How does a nanobody grip a surface that puts charged and greasy groups side by side? This site on the HTH-type transcriptional repressor of iron proteins A, from Gammaproteobacteria, mixes aspartates with aromatic rings and prolines. A binder has to cover the nonpolar parts without leaving buried polar groups unpartnered.

The target sequence: MNVKTNLMGFDTDLYPQKVLALRVAGIEKEEEAPFHHHHKGQLVMPLTGFAKCYIDDAVWMVPAHCAVWIPSQVPHSNQISMDADVCMLFVDQDIIGMPNKACSLSVTPLLRELIIRLAQEQQNYAKEGAVARLVDVLVDELIVMPTEQFDFPIPSEARLYQIAQRLLTNPGDRKTVGEWAAQFAMSERTLARLVKQEIGLTFGRWRGQLHIVVALQKLSMGESVQRVAEDLGYESVSAFILFFKKTLGRPPKQYMKQR

The starting nanobody: QVQLVESGGGVVQPGRSLRLSCAASGSTSSIRLMGWYRQAPGKQRELVASIMVRLRLTNYADSVKGRFTISRDNSKNTMYLQMNSLKPEDTAVYYCYANVRYDDDSGGYIYYEYWGQGTQVTVSS

The two are predicted to dock like this:
């Protein structure tokens, strides 16, 4: 029997333990996912399914075998897929070595099993003893995980914001930088400058980050690589696979099967 | 620094409506989340509604869903809470809340919490 915890009403800040782990059922109300913040930082690690996370100014997609780190006090909302099984880790802000910005983590099999094991323990575990030693090992593993930035940032400039919303609605829109600029009464140079200034990426790379977010969601839902490539407007399945591999280091099928 | 000033509280009969306002000033471009909390006598402060500023995503406590609506006017840096079908259990001091992001020395971010002084809402016949 799987032990699953309802996060409603649970306040991690009332616990003095420096690390808490919870296993959460994947039942959600899509448009009313709770927004909250807390003094402990949070790791969201799906065991099955995926989590779509809204963190500060960006959209993240977290498939199984990946996790996202949300630092202390960062506003966020997590939408867990309907049949997902997710571990949540809450880490005291005093723990040295955790990143100061939201990021994706490549979770090793060892760390994954440590988190699952800690989630089976009582939240008020003793300060010393077997569980405390488990936590020490978990923290040692956690602080050395490689980090990545695979999110879709939402800009604040009014025209860029509207472009972002249109791309979120239709990720397969392949308008050129020039076509987008014209639609919003800008020169191509102005649009490129604003995107670089606000996001730190070229327009093409910014849109590519959205394609990764959407691809991970669709692949996690079981859609074929071919269908995803078509939905995102790629000329061929091969073109999409090359893009995905360049961005995430492995082809889509291999990336999604590595749990 | 951010300052938050609430207005719009008062005494109303059950079933009526009120609209609360929260005007933000100071470093308002750095605000990442705004919200309303409330505290009834003898109870803990609880979240009523919030809005993630950049993503424009809203969240409501179950007790107010369908009756209250949070909104924000970006041009005026003002957040609103439209409270319809008010009930006696909605009686509380309502506080405006903001979560504000600043750059830190290490290239990361630091988030600070700011609160208004509160406005009283009383629902009684």
């Amino acid at each position: 029997m799987n032990v699953k915890t309802n996060l409603m009403g649970f306040d991690t800040d009332l616990y003095p333990q420096k690390v808490l782990a919870l296993r959460v059922a994947g039942i959600e109300k899509e448009e009313e996912a709770p927004f909250h913040h807390h003094h402990k930082g949070q790791l969201v690690m799906p065991l099955t399914g995926f989590a779509k996370c809204y963190i500060d100014d960006a959209v993240w997609m977290v498939p199984a075998h990946c996790a996202v780190w949300i630092p202390s006090q960062v506003p966020h909302s997590n939408q867990i897929s309907m049949d997902a099984d997710v571990c949540m880790l809450f880490v005291d802000q005093d723990i040295i070595g955790m990143p100061n910005k939201a990021c994706s983590l490549s979770v090793t099999p060892l760390l994954r099993e440590l988190i699952i094991r800690l989630a089976q323990e009582q939240q008020n575990y003793a300060k010393e003893g077997a569980v405390a030693r488990l936590v020490d090992v978990l923290v040692d593993e956690l602080i050395v995980m490689p980090t990545e930035q695979f999110d879709f940032p939402i800009p604040s400039e009014a025209r860029l914001y509207q472009i972002a919303q249109r791309l979120l609605t239709n990720p397969g829109d392949r308008k050129t930088v020039g076509e987008w600029a014209a639609q919003f009464a800008m020169s191509e140079r102005t649009l490129a400058r604003l995107v670089k200034q606000e996001i730190g990426l070229t327009f093409g790379r910014w849109r590519g980050q959205l394609h990764i977010v959407v691809a991970l969601q669709k692949l996690s839902m079981g859609e074929s690589v071919q269908r995803v490539a078509e939905d995102l407007g790629y000329e061929s399945v091969s073109a999409f696979i090359l893009f995905f591999k360049k961005t995430l280091g492995r082809p889509p099928k291999q990336y999604m099967k590595q749990r | 620094q951010v300052q938050l000033v609430e207005s719009g509280g008062g005494v109303v009969q059950p079933g009526r409506s009120l609209r609360l306002s929260c005007a933000a000033s100071g470093s308002t471009s750095s605000i990442r989340l705004m919200g309303w909390y409330r505290q009834a006598p003898g109870k803990q402060r609880e979240l009523v509604a919030s809005i993630m500023v950049r993503l424009r995503l809203t969240n409501y406590a179950d007790s107010v869903k369908g009756r209250f609506t949070i909104s924000r006017d970006n041009s005026k840096n003002t957040m609103y809470l439209q409270m319809n079908s008010l009930k006696p259990e909605d009686t509380a001091v309502y506080y405006c809340y903001a979560n504000v992001r600043y750059d830190d020395d290490s290239g990361g971010y630091i988030y600070y919490e700011y609160w208004g002084q509160g406005t009283q809402v009383t629902v009684s016949s």

Numbering runs sequentially along each chain, without an antibody scheme. Every structure and binding effect here is a computed prediction, not an experimental measurement.

At the start, the binder's CDR1 and CDR2 loops lie across target Phe35, Tyr54 and Pro75, while CDR3 reaches target His37 and Gln73. All three approach the acidic pair Asp56 and Asp57. Each round mutates the baseline, the best design so far.

Round 1 tries G108A/Y111F in CDR3, and the result is a much poorer predicted binder. Binder Tyr111 hydrogen-bonds to target Asp56 and rests against Gln73, Val74 and Pro75, while Gly108 only grazes the target. Phenylalanine lacks the bonding hydroxyl, and alanine restricts the backbone. Either could matter, but the mutant cannot be placed reliably enough to tell.

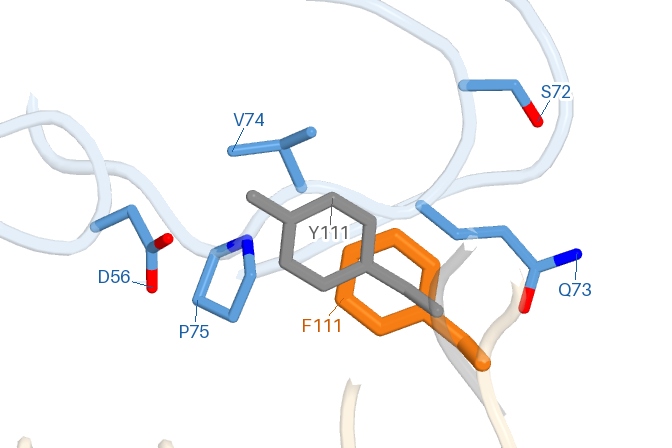
Y111F beside target Asp56, Gln73, Val74 and Pro75, with the old side chain gray, the new one orange and the target's residues blue. Here and below, any dashes link polar atoms that lie close in one sampled model; the text follows the consensus of the predictions, so the two can differ.

In round 2, L55F in CDR2 gives a better predicted binder and becomes the baseline. The leucine touches target Tyr54, Asp57, Ala58 and Ile154, and phenylalanine keeps these while adding Asp56 and Val59. The broader ring probably fills this patch more completely. Next door, binder Arg54 also settles against target Ile154 and Pro155.

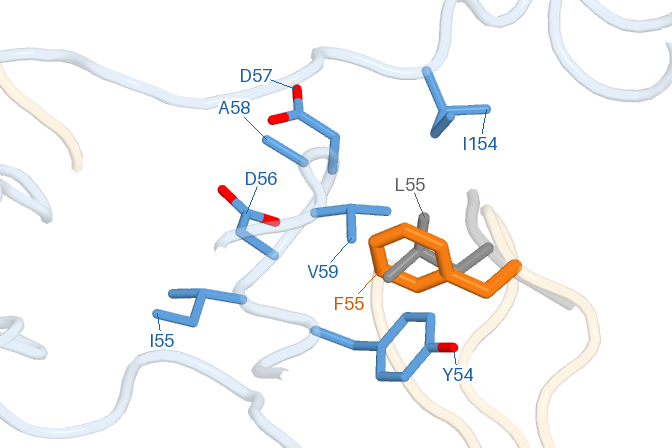
L55F among target Tyr54, Asp56, Asp57, Ala58, Val59 and Ile154.

S106A/Y111S, in round 3, makes a far poorer predicted binder. Binder Ser106 only brushes target Asn100, whereas serine at 111 gives up the ring and is probably too short to reach target Asp56. That makes position 111 the likelier cause, though the mutations are not separated and no dependable complex emerges.

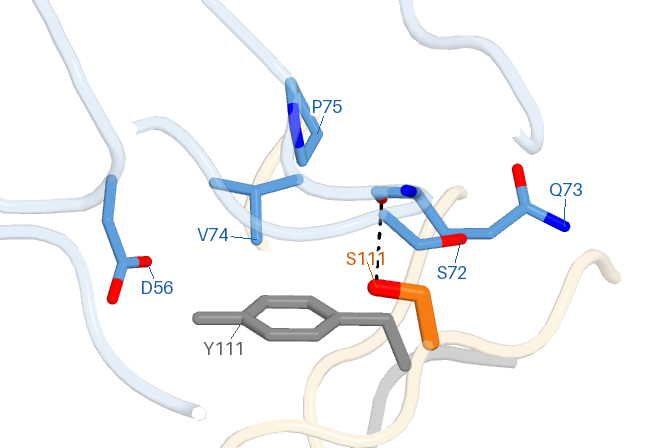
Y111S with target Asp56, Gln73, Val74 and Pro75.

Round 4 makes M52F in CDR2, yielding a poorer predicted binder. The methionine lies among target Phe35, Tyr54, Pro75 and His76. Phenylalanine touches all of them and Asp56 too, so lost contacts do not explain the result. A rigid ring may fit less comfortably here than a flexible chain.

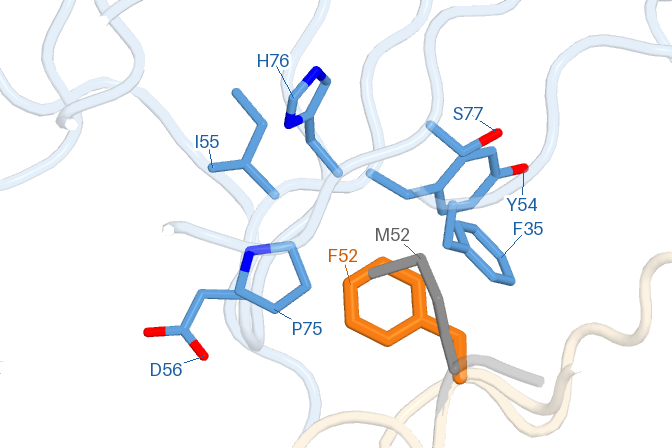
M52F among target Phe35, Tyr54, Asp56, Pro75 and His76.

With M52L/F55L, round 5 produces a much poorer predicted binder. Binder Leu52 trades target His76 for Asp56, and the return to Leu55 gives up target Asp56 and Val59. Binder Arg54 also loses its hydrogen bond to the backbone of target Ile154, suggesting that the effect spreads along the loop.

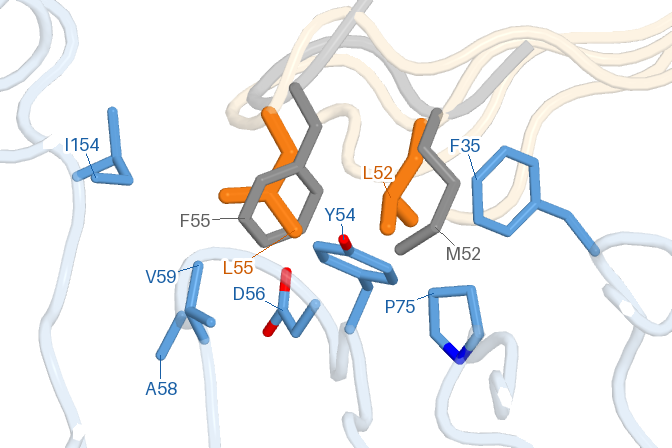
M52L/F55L near target Phe35, Tyr54, Asp56, Val59, Pro75 and Ile154.

Round 6 tests M52L alone, which is about as good a predicted binder as the baseline and is not kept. The leucine leaves target Phe35 and Tyr54, keeps Pro75 and His76, and gains Ser77. Since this swap is tolerated, the previous loss probably comes from F55L or from the combination.

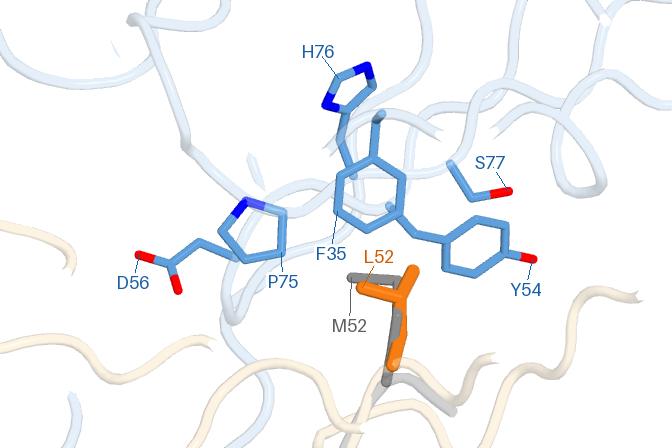
M52L with target Phe35, Tyr54, Pro75, His76 and Ser77.

The round 7 pair, M52Y/L57V, is a far poorer predicted binder. The nanobody shifts on the target. Its Tyr52 keeps target Phe35 and hydrogen-bonds to Asp57 but leaves Tyr54, Pro75 and His76, while its Val57 moves from target Tyr54 to Glu32 and Phe35. Binder Arg32 loses its salt bridge to target Asp56. A ring at 52 may again fit badly, although the valine could share the blame.

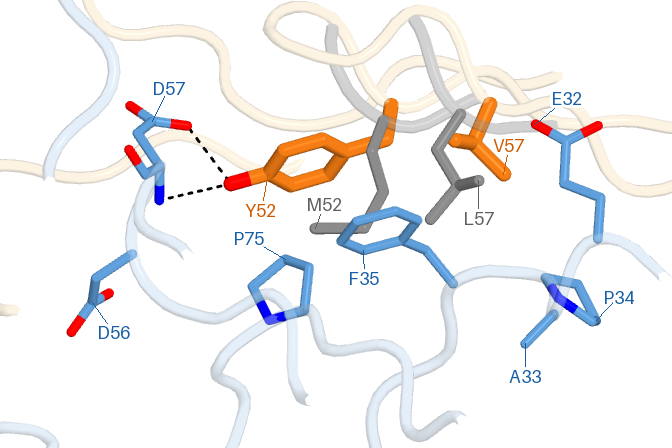
M52Y/L57V near target Glu32, Phe35, Asp56, Asp57 and Pro75.

Round 8 brings N99Y in CDR3, a better predicted binder that takes over as the baseline. The asparagine hydrogen-bonds to the backbone of target Gln73 and touches Pro75. Tyrosine does both, and also lies against target His37 and hydrogen-bonds to it. Its length, ring and hydroxyl seem well suited to spanning this partly polar patch.

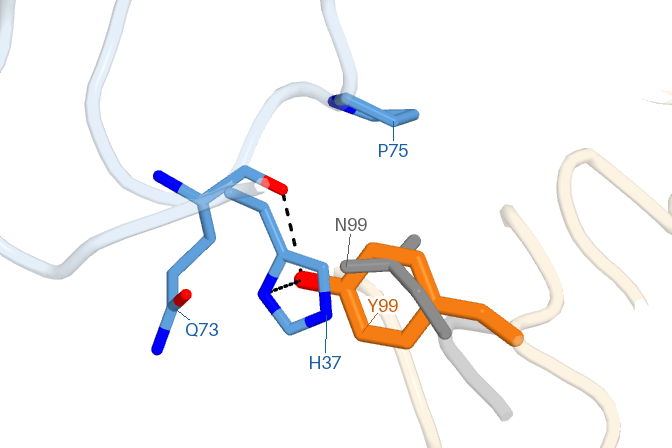
N99Y with target His37, Gln73 and Pro75.

F55L on its own, in round 9, leaves a poorer predicted binder. Leucine again falls short of target Asp56 and Val59, and elsewhere binder Leu33 loses touch with target Pro75. This reversal supports the idea that position 55 benefits from the larger ring.

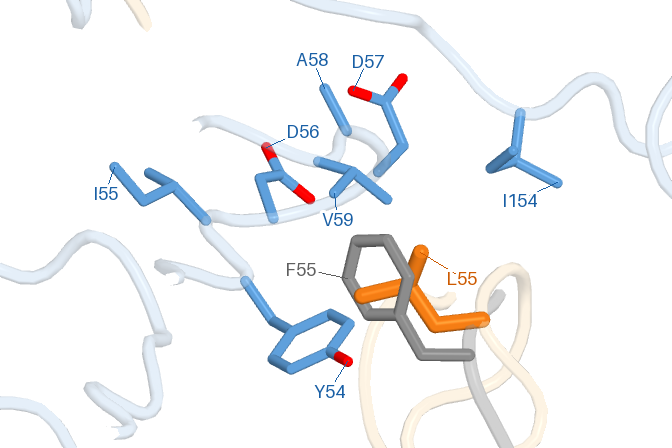
F55L among target Tyr54, Asp56, Ala58, Val59 and Ile154.

Round 10 combines L33I/I110T for a better predicted binder, and both mutations enter the baseline. In CDR1, isoleucine touches target Phe35 and Pro75 just as leucine does, while position 110 in CDR3 makes no lasting target contact either way. Binder Asn59 gains a hydrogen bond to the backbone of target Phe35. A subtle change in loop shape is possible, but the contacts cannot assign credit to either mutation.

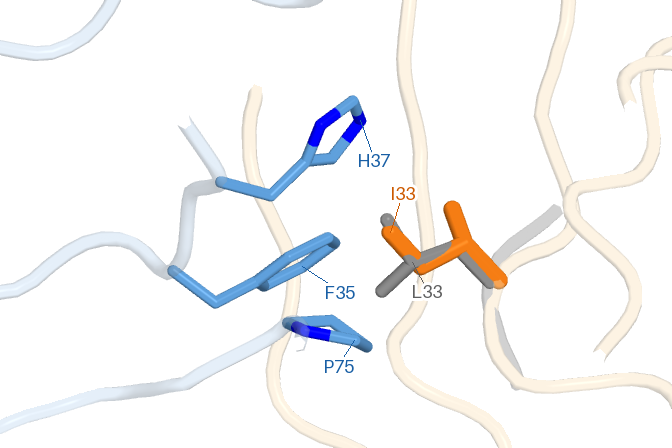
L33I with target Phe35, His37 and Pro75.

In round 11, M52D/Y111H turns out to be a much poorer predicted binder. The nanobody adopts a different pose, abandoning the contacts that Met52 and Tyr111 make around target Pro75. Binder Asp52 forms a salt bridge with target Lys175 but sits near the like-charged Asp173, and binder His111 only skims target Glu188. Putting a charge into a nonpolar contact and shortening the tyrosine could each disfavor the original site.

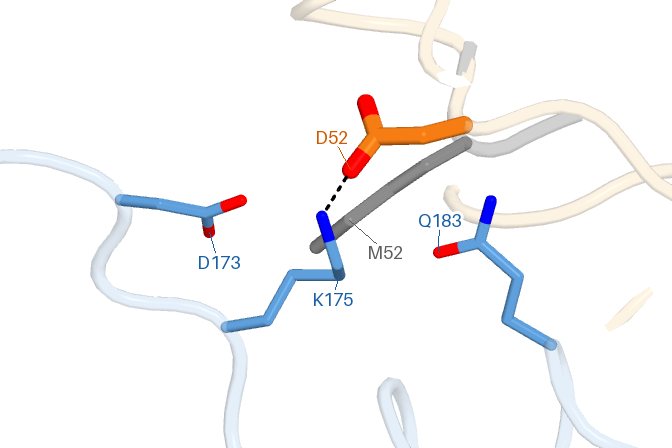
M52D near target Asp173, Lys175 and Gln183, with the old binder laid onto the new pose.

Round 12 pairs M52L/Y99N, and this too is a far poorer predicted binder. Its placement is too uncertain to read contacts from. The baseline's Met52 touches target Phe35 and Pro75, and its Tyr99 links target His37 with Gln73. Leucine at 52 is tolerated in round 6, so losing the tyrosine is the stronger suspect, though the mutations may compound.

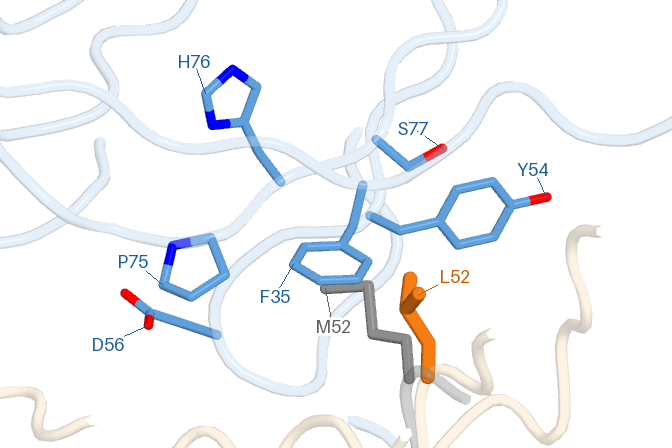
M52L beside target Phe35, Tyr54, Pro75 and His76.

N59K in CDR2, the mutation of round 13, is neither a better nor a poorer predicted binder, so the baseline stays. Like asparagine, lysine touches target Phe35 and hydrogen-bonds to its backbone, though it loses Pro34. The added charge finds no salt bridge, which may be why it brings no gain.

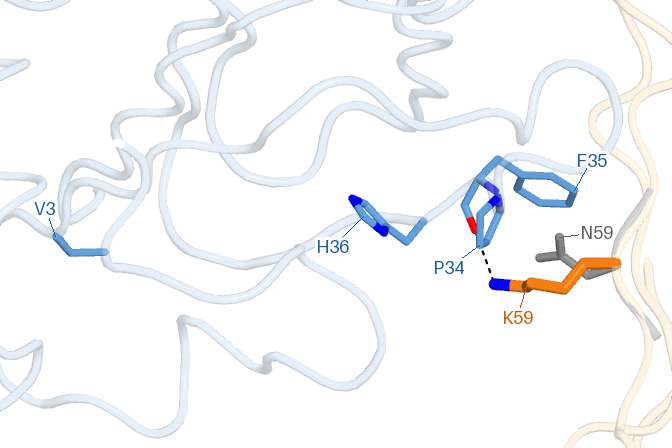
N59K beside target Pro34, Phe35 and His36.

Round 14 tries L57F in CDR2 and gives a comparable predicted binder, which is not carried forward. The ring keeps leucine's contact with target Tyr54 and adds Phe35 and Ser77, but binder Phe55 loses target Asp56. These changes may offset each other, so touching more residues need not help.

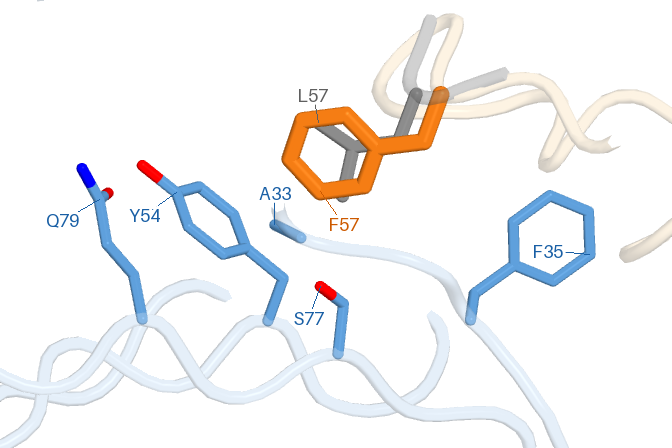
L57F with target Phe35, Tyr54 and Ser77.

For round 15, R32H/R54G yields a much poorer predicted binder. In CDR1, Arg32 forms salt bridges with target Asp56 and Asp57, whereas histidine offers only a hydrogen bond to Asp56. In CDR2, Arg54 pairs with target Asp57, bonds to the Ile154 backbone and lies along Pro155 and Ser156, nearly all of which glycine forfeits. Removing positive charge beside the aspartates plausibly hurts, though neither arginine is tested alone.

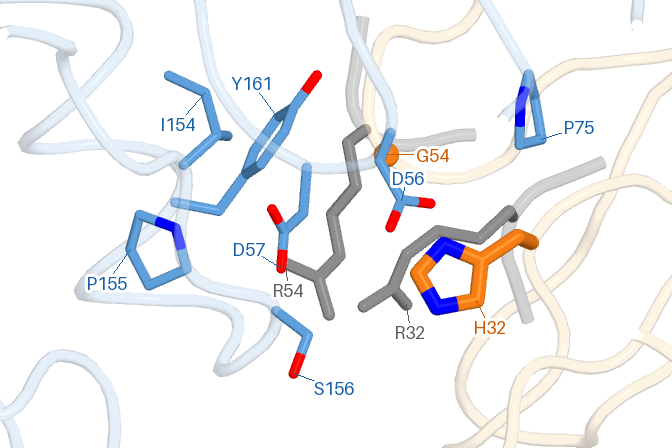
R32H/R54G near target Asp56, Asp57, Ile154, Pro155 and Ser156.

Round 16 makes I33L/F55L, a far poorer predicted binder. Binder Leu33 keeps target Phe35 but loses Pro75, and binder Leu55 once more gives up target Asp56 and Val59. Binder Arg101 also loses its salt bridge to target Asp57. The drop exceeds that of F55L alone, hinting that Ile33 contributes, although the baselines differ.

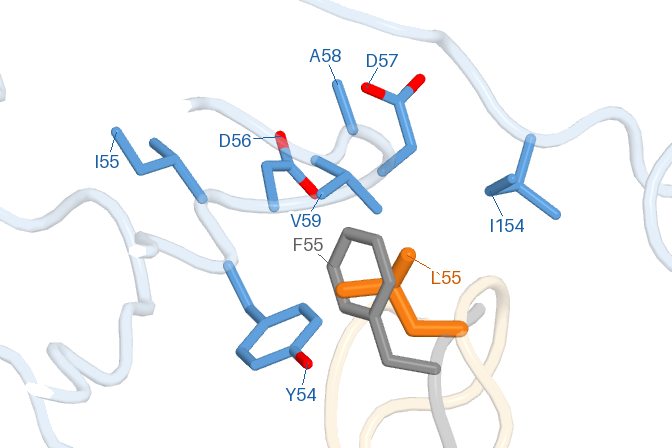
F55L with target Tyr54, Asp56, Asp57, Val59 and Ile154.

The best design is therefore the one from round 10, carrying L33I/L55F/N99Y/I110T. It is a much better predicted binder than the starting nanobody, and its interface is modelled with confidence.

Its sequence: QVQLVESGGGVVQPGRSLRLSCAASGSTSSIRIMGWYRQAPGKQRELVASIMVRFRLTNYADSVKGRFTISRDNSKNTMYLQMNSLKPEDTAVYYCYAYVRYDDDSGGYTYYEYWGQGTQVTVSS

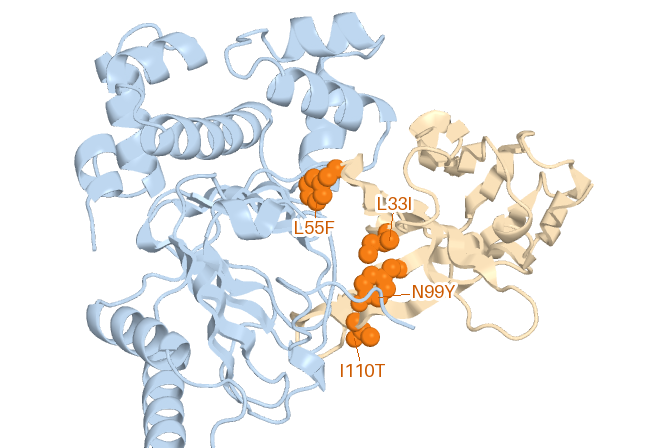
The whole final complex, with the target pale blue, the binder pale orange and side chains that differ from the start as orange spheres.

The predictions favor well-placed aromatic rings backed by positive charge. The clearest preferences are phenylalanine at binder position 55, against target Tyr54, Ala58, Val59 and Ile154, and tyrosine at 99, spanning target His37, Gln73 and Pro75. The acidic pair, target Asp56 and Asp57, is met by binder Arg32, Arg54 and Arg101 and the hydroxyl of Tyr111. Keeping these looks prudent, although Arg101 is never mutated and the others change only in pairs.

Near target Phe35 and Pro75, the models favor medium-sized nonpolar side chains: methionine at binder position 52, where leucine alone is tolerated, and isoleucine at 33, which arrives together with Thr110. Binder positions 57 and 59 accept phenylalanine and lysine respectively, without gain. The changes to avoid, on these predictions, are a ring or probably a charge at 52, shrinking 55 or 99, replacing Tyr111, and stripping away the arginines that face the aspartates.